User: What is the target, and where does the binder sit?

Reply: It is a bacterial DUF2071 domain-containing protein, possibly just one domain. The site spans a short helical stretch and neighbouring strands and loops. Every structure and outcome here is a model's prediction, not a measurement.

User: The target sequence is MQVAYFNGYARWTYLTTPFFMAMPGFHVTEIEPWKEGSEIWRGLRVRFPPSIASHSAEQEFYFGPDHLLRRHDYRLEIGGGTPIAQYVHDIVEADGFRFPSKRRAFPRGPGSKAIRDLLLISIDLSDFHVEKFAG

The starting minibinder is MTKREAARRLVRSRDPEERRRLREFLIAHAIDDDPVARRALARAAVGGDPDALAVYMEQHPYSYPIPQDLVEALLSR

Co-folded model of the target and the binder:
Amino acid sequence: MQVAYFNGYARWTYLTTPFFMAMPGFHVTEIEPWKEGSEIWRGLRVRFPPSIASHSAEQEFYFGPDHLLRRHDYRLEIGGGTPIAQYVHDIVEADGFRFPSKRRAFPRGPGSKAIRDLLLISIDLSDFHVEKFAG
Amino acid sequence: MTKREAARRLVRSRDPEERRRLREFLIAHAIDDDPVARRALARAAVGGDPDALAVYMEQHPYSYPIPQDLVEALLSR
Repeated sequence: MQVAYFNGYARWTYLTTPFFMAMPGFHVTEIEPWKEGSEIWRGLRVRFPPSIASHSAEQEFYFGPDHLLRRHDYRLEIGGGTPIAQYVHDIVEADGFRFPSKRRAFPRGPGSKAIRDLLLISIDLSDFHVEKFAG
Repeated sequence: MTKREAARRLVRSRDPEERRRLREFLIAHAIDDDPVARRALARAAVGGDPDALAVYMEQHPYSYPIPQDLVEALLSR
């Protein structure tokens, strides 16, 4: 199992979604929606300008019926271009702000389906925040 | 002044002091309940207006429902 790590450009993307898409040099198109279980997720394809460090030049973002981010697709360019499906869930609310507490990334197989038994990235912001909030 | 008027004036103003004042007013008064103001600011933001983008980011800096007027503006650019 390959362990990927969270780095500065990934954190920037995660914290600025969706507003970075309005910055100069970004190009956004709508793509076919993604059906996940009983939900249909609206998909946006985003091309990043070369001046912005990111996982890959083209990435896809999928939003649920509530317009919350559900899935973020990209390629790990520094990891040989592995196609990734990153699921985003467990939105938590603190002090009037909402933010995702969990991200889980898997390689993509045929049909862009996540290979769920091959977890590559696991991010739990709540584990760090729970210790501080409990204090 | 209404949020609609403030948004209209902000996107048209070339006076830095007026722009600062209008930006601060719009941040302070949240734009969620005025779709006309939201659409005007979204179009300006995707057109490169940094003050319009700042209004969105200062009010909603983290994950929350993606504003649909922002999506419409992005897809129309």

Does isoleucine in place of Leu53, alanine in place of Met57 and threonine in place of Leu75 strengthen binding?

Reply: No, predicted binding gets much weaker, with no reliable pose. Binder Met57 originally rests on target Phe19, and Leu75 on the strand residues Val28, Thr29, Glu30 and Leu44. Shortening both may sacrifice hydrophobic contact.

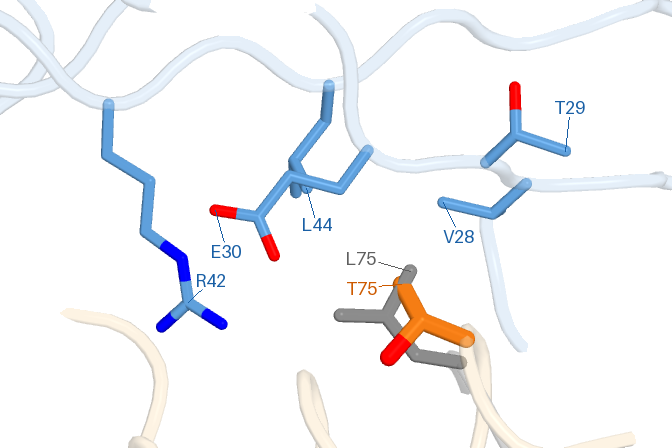
Threonine in place of Leu75, overlaid on the earlier pose near target Val28 and Leu44, with the old side chain gray, the new orange and the target blue. In every panel, a dashed line is a polar contact in that particular model; the description keeps to bonds found in a majority of the models.

User: What's the verdict on proline in place of Ser63, phenylalanine in place of Tyr64 and histidine in place of Gln68?

Reply: Unfavourable, with weaker predicted binding and an uncertain pose. Gln68's hydrogen bonds to target Arg42 and His67 may be missed, though the mutations can't be separated.

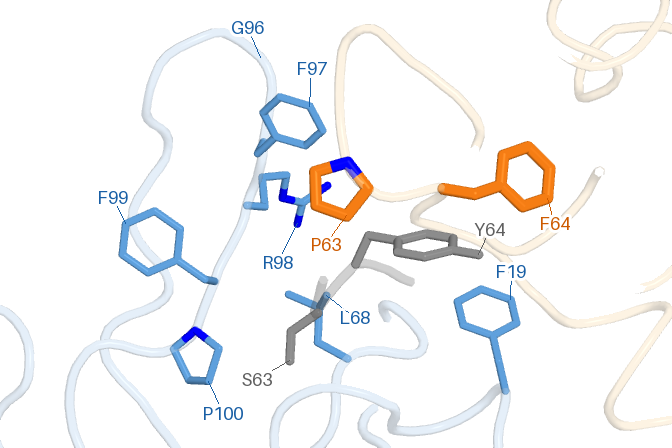
Proline in place of Ser63 and phenylalanine in place of Tyr64, overlaid on the earlier pose near target Phe19 and Pro100.

User: Is glutamine in place of Pro50, glycine in place of Tyr62 and alanine in place of Pro67 bad news?

Reply: No, it's predicted good news, and this becomes the working design. The binder shifts. Gln50 hydrogen-bonds to target Ala22's backbone, where proline made no lasting contact. Loop position 62 trades contact with target Leu15 for a backbone-to-backbone hydrogen bond with Arg98, perhaps helped by glycine's flexibility. Ala67 settles against target Pro18 and Phe19.

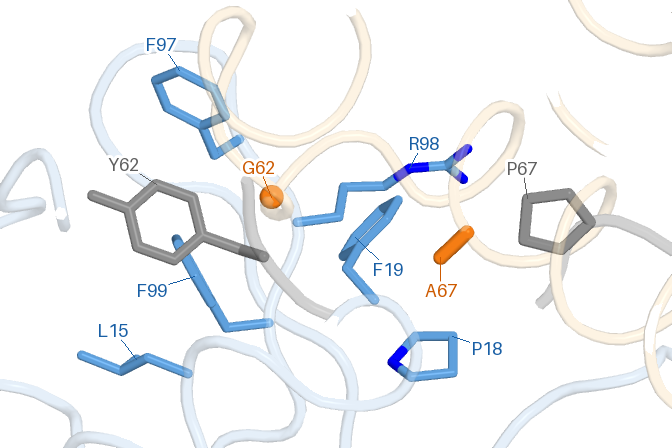
Glycine in place of Tyr62 and alanine in place of Pro67, near target Pro18, Phe19 and Arg98.

User: With arginine in place of Ala45, is binding more or less avid?

Reply: Much less, the model suggests, with no dependable pose. Ala45, in the binder's third helix, only grazes target Ala22, so a long, charged side chain may not fit.

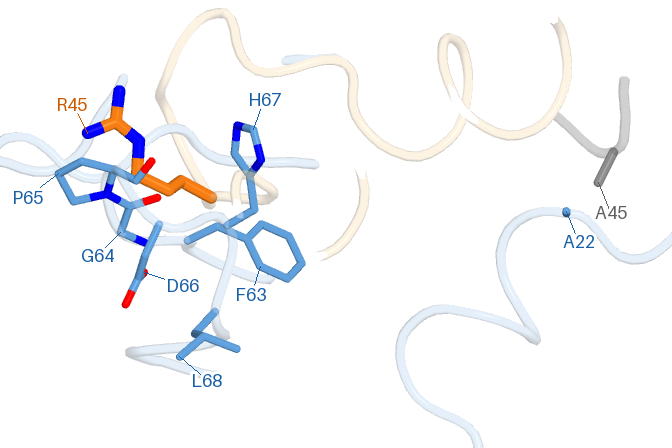
Arginine in place of Ala45, overlaid on the earlier pose, with target Ala22 and His67.

User: Compared with the working design, does valine in place of Leu75 improve binding?

Reply: No, predicted binding declines sharply, and the pose is unreliable. Leu75, in the binder's fifth helix, lies against target Arg42 and Leu44. Valine is shorter and less suited to helices, so it probably fills that spot poorly.

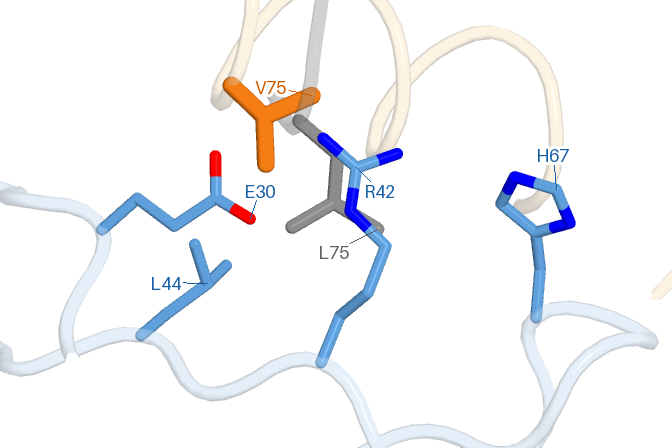
Valine in place of Leu75, near target Arg42 and Leu44.

User: Does glycine in place of Ala45, isoleucine in place of Leu74 and phenylalanine in place of Leu75 strengthen binding?

Reply: No, computed binding gets far weaker, without a trustworthy pose. Leu74 normally nestles against target Met21 and Leu44. The replacements at 74 and 75 stay hydrophobic, hinting that shape matters, though glycine could also loosen its helix.

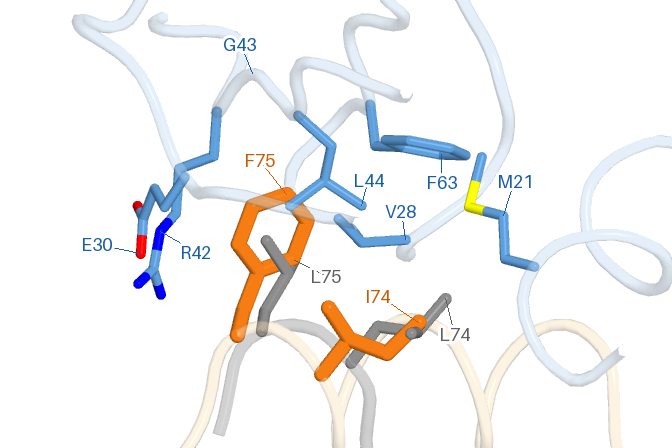
Isoleucine in place of Leu74 and phenylalanine in place of Leu75, near target Met21 and Leu44.

User: What's the verdict on histidine in place of Leu75?

Reply: Strongly unfavourable in the prediction, with no convincing placement. A flat, polar ring seems a poor substitute against target Leu44.

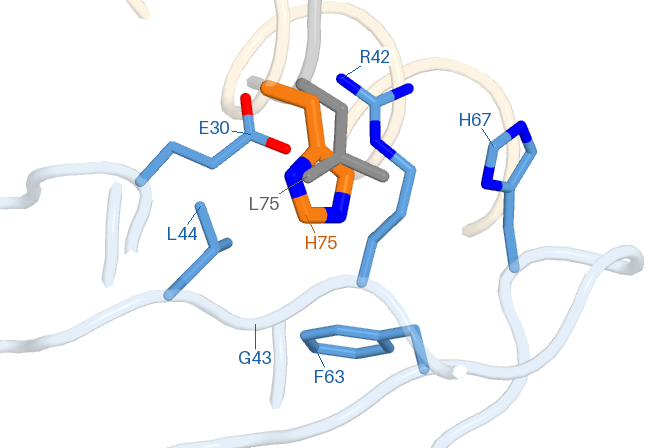
Histidine in place of Leu75, near target Arg42 and Leu44.

User: Is arginine in place of Tyr64 with glycine in place of Ile66 bad news?

Reply: No, the model calls it good news, and both are kept. Arg64 still touches target Leu68 and Arg98 but leaves Ile91 and Pro100, while Gly66 retreats from Phe19. Binder Leu75 picks up target Glu30, but the contacts don't really explain the gain.

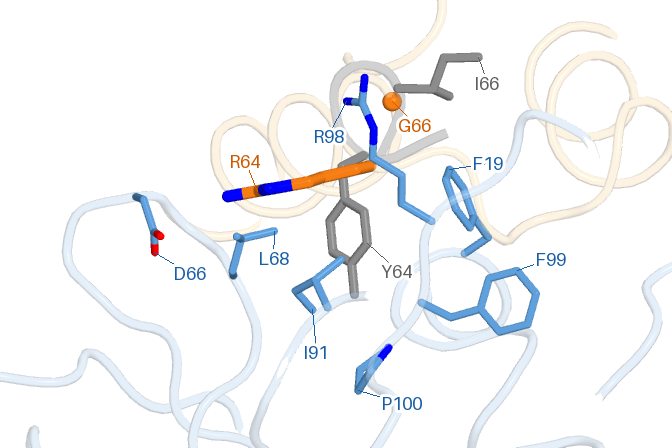
Arginine in place of Tyr64 and glycine in place of Ile66, near target Phe19, Leu68 and Arg98.

User: With methionine in place of Gln59, aspartate in place of Gln68 and tyrosine in place of Arg77, is binding more or less avid?

Reply: Far less, by prediction. Gln68 and Arg77 hydrogen-bond to the target backbone at Asp66 and Val28. Their replacements lose those bonds, plausibly because aspartate has no side-chain donor and tyrosine lacks arginine's flexibility. Asp68's backbone bonds to target His67 instead, and the binder shifts.

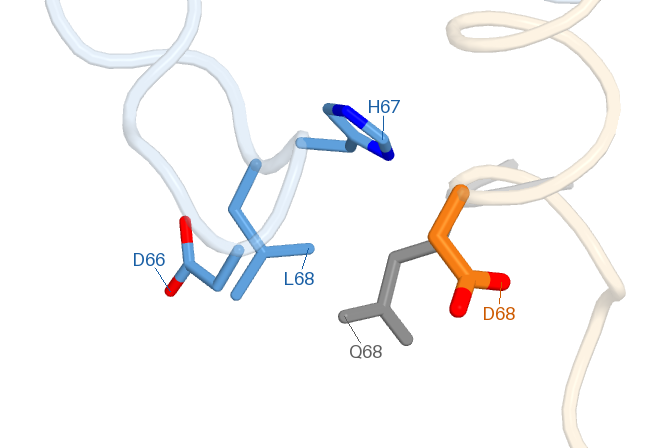
Aspartate in place of Gln68, near target Asp66, His67 and Leu68.

User: Does tryptophan in place of Tyr56, valine in place of Ala67 and alanine in place of Leu74 improve on the working design?

Reply: No, expected binding declines steeply, leaving the pose uncertain. Positions 56 and 67 both touch target Phe19, which the new shapes may crowd, while alanine probably leaves a gap beside target Met21 and Leu44.

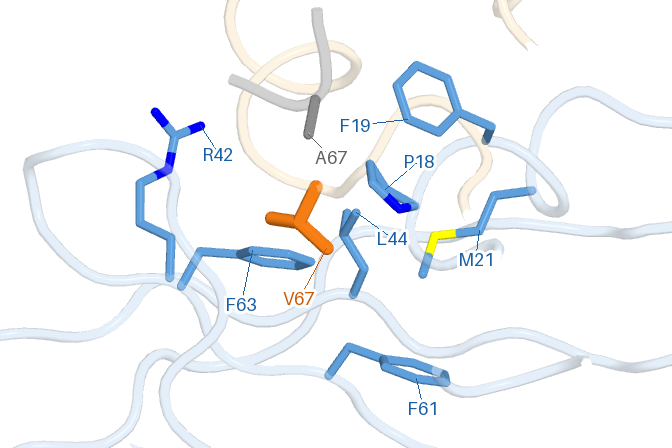
Valine in place of Ala67, overlaid on the earlier pose near target Pro18 and Phe19.

User: Does glutamate in place of Val71 with tyrosine in place of Glu72 strengthen binding?

Reply: No, modelled binding gets much weaker, with no credible pose. Val71 sits against target Pro18, Phe63 and His67, and Glu72 against His67. Burying a charge in that largely hydrophobic patch is a likely cost.

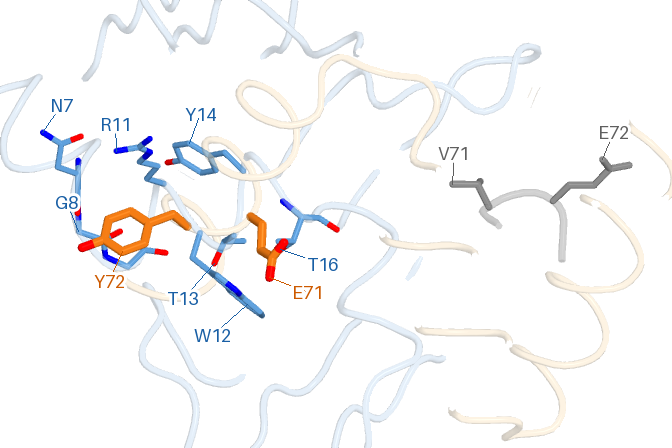
Glutamate in place of Val71 and tyrosine in place of Glu72, overlaid on the earlier pose, with target Tyr9, Trp12 and Tyr14.

User: What's the verdict on serine in place of Val46, glutamate in place of Leu53 and tyrosine in place of Arg64?

Reply: Very unfavourable, with much weaker predicted binding. Glu53 keeps target Ala22 and Met23 but loses Phe19, and Gln50's hydrogen bond disappears. Tyr64 regains target Ile91, so the charge at 53, in the binder's fourth helix, is the likelier problem.

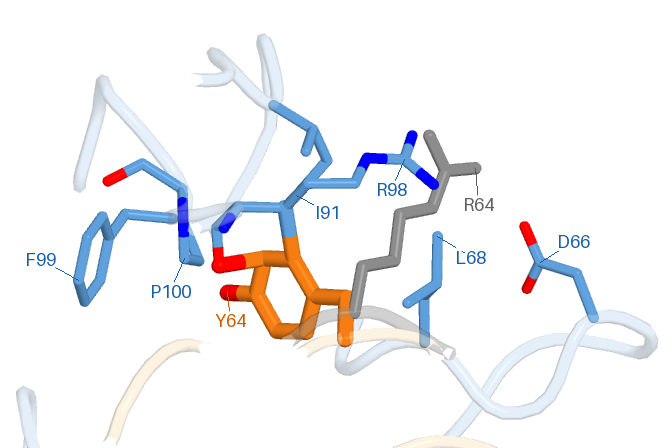
Tyrosine in place of Arg64, near target Leu68, Ile91 and Arg98.

User: Is leucine in place of Tyr56 bad news?

Reply: No, it's computed to be good news, and joins the working design. Leucine still touches target Phe19, while binder Met57 gains target Met23 and Arg64 gains Ile91. The smaller side chain may let the helix seat better.

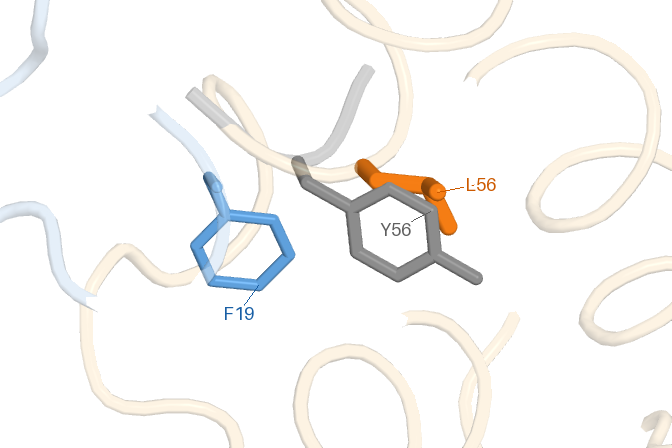
Leucine in place of Tyr56, beside target Phe19.

User: With methionine in place of Leu53, is binding more or less avid?

Reply: Less, the prediction suggests. Leucine presses against target Phe19, Ala22 and Met23, whereas methionine merely brushes them, and the new contacts of Met57 and Arg64 vanish. Leucine's branched shape apparently fits better.

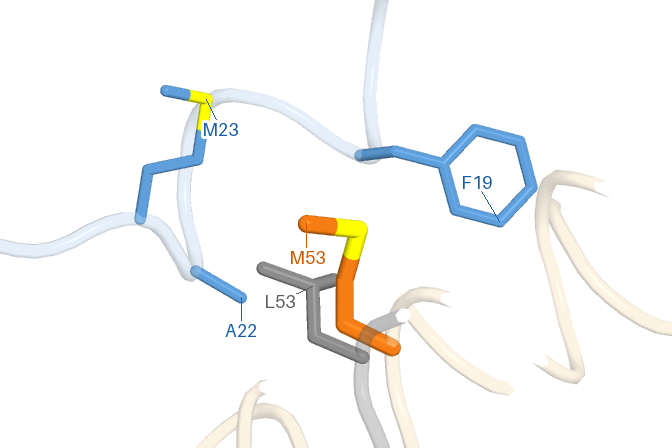
Methionine in place of Leu53, near target Phe19, Ala22 and Met23.

User: Does tyrosine in place of Leu75 improve on the working design?

Reply: No, predicted binding declines. Tyrosine keeps target Glu30, Arg42 and Leu44 and hydrogen-bonds to Arg42's backbone, but binder Arg64 loses target Ile91 and Arg98. The ring may fit only at a cost elsewhere.

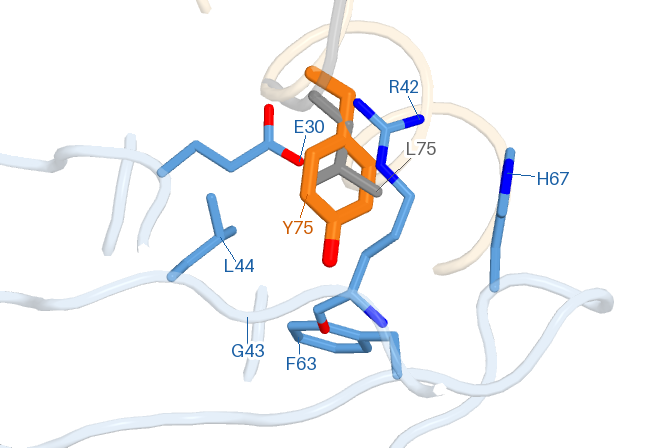
Tyrosine in place of Leu75, near target Glu30, Arg42 and Leu44.

User: Does glutamine in place of Glu58, methionine in place of Arg64 and lysine in place of Ala67 strengthen binding?

Reply: Yes, it strengthens predicted binding, and all three stay. Arg64 holds a positive charge near target Arg98; methionine removes that likely repulsion and touches Leu68, Arg98, Phe99 and Pro100. Lys67 keeps target Pro18 and Phe19, and position 58 still makes no lasting contact. Binder Gly62's backbone bond to Arg98 reappears, and Ser63 meets target Phe97. No single mutation can claim the gain.

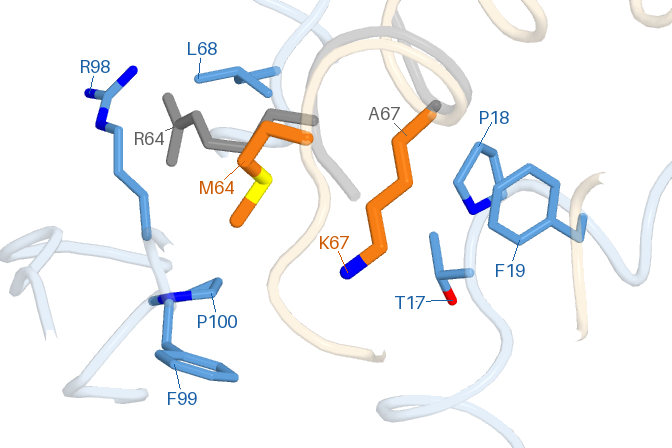
Methionine in place of Arg64 and lysine in place of Ala67, near target Phe19, Arg98 and Phe99.

User: Which design is best overall?

Reply: That last one, predicted to bind far better than the start, with a confidently modelled interface: MTKREAARRLVRSRDPEERRRLREFLIAHAIDDDPVARRALARAAVGGDQDALAVLMQQHPGSMPGKQDLVEALLSR

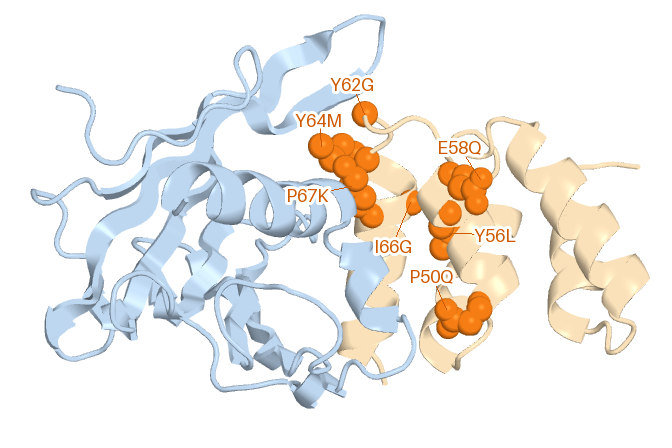
The final complex, target pale blue and binder pale orange, with side chains that differ from the start as orange spheres.

User: What does this target want from a binder?

Reply: The predictions favour hydrophobic cover around target Phe19 from binder Leu53, Leu56, Met57 and Leu70, with Val71 against target Pro18 and Phe63. They favour leucines at binder 74 and 75 against target Leu44; every alternative tried at 75 fares worse. Near target Arg98, the best design has glycine at 62 and uncharged methionine at 64, while its Gln50, Gln68 and Arg77 donate hydrogen bonds to the target backbone. The predictions argue against arginine at 45, methionine at 53 and, less certainly, negative charge at 53, 68 or 71.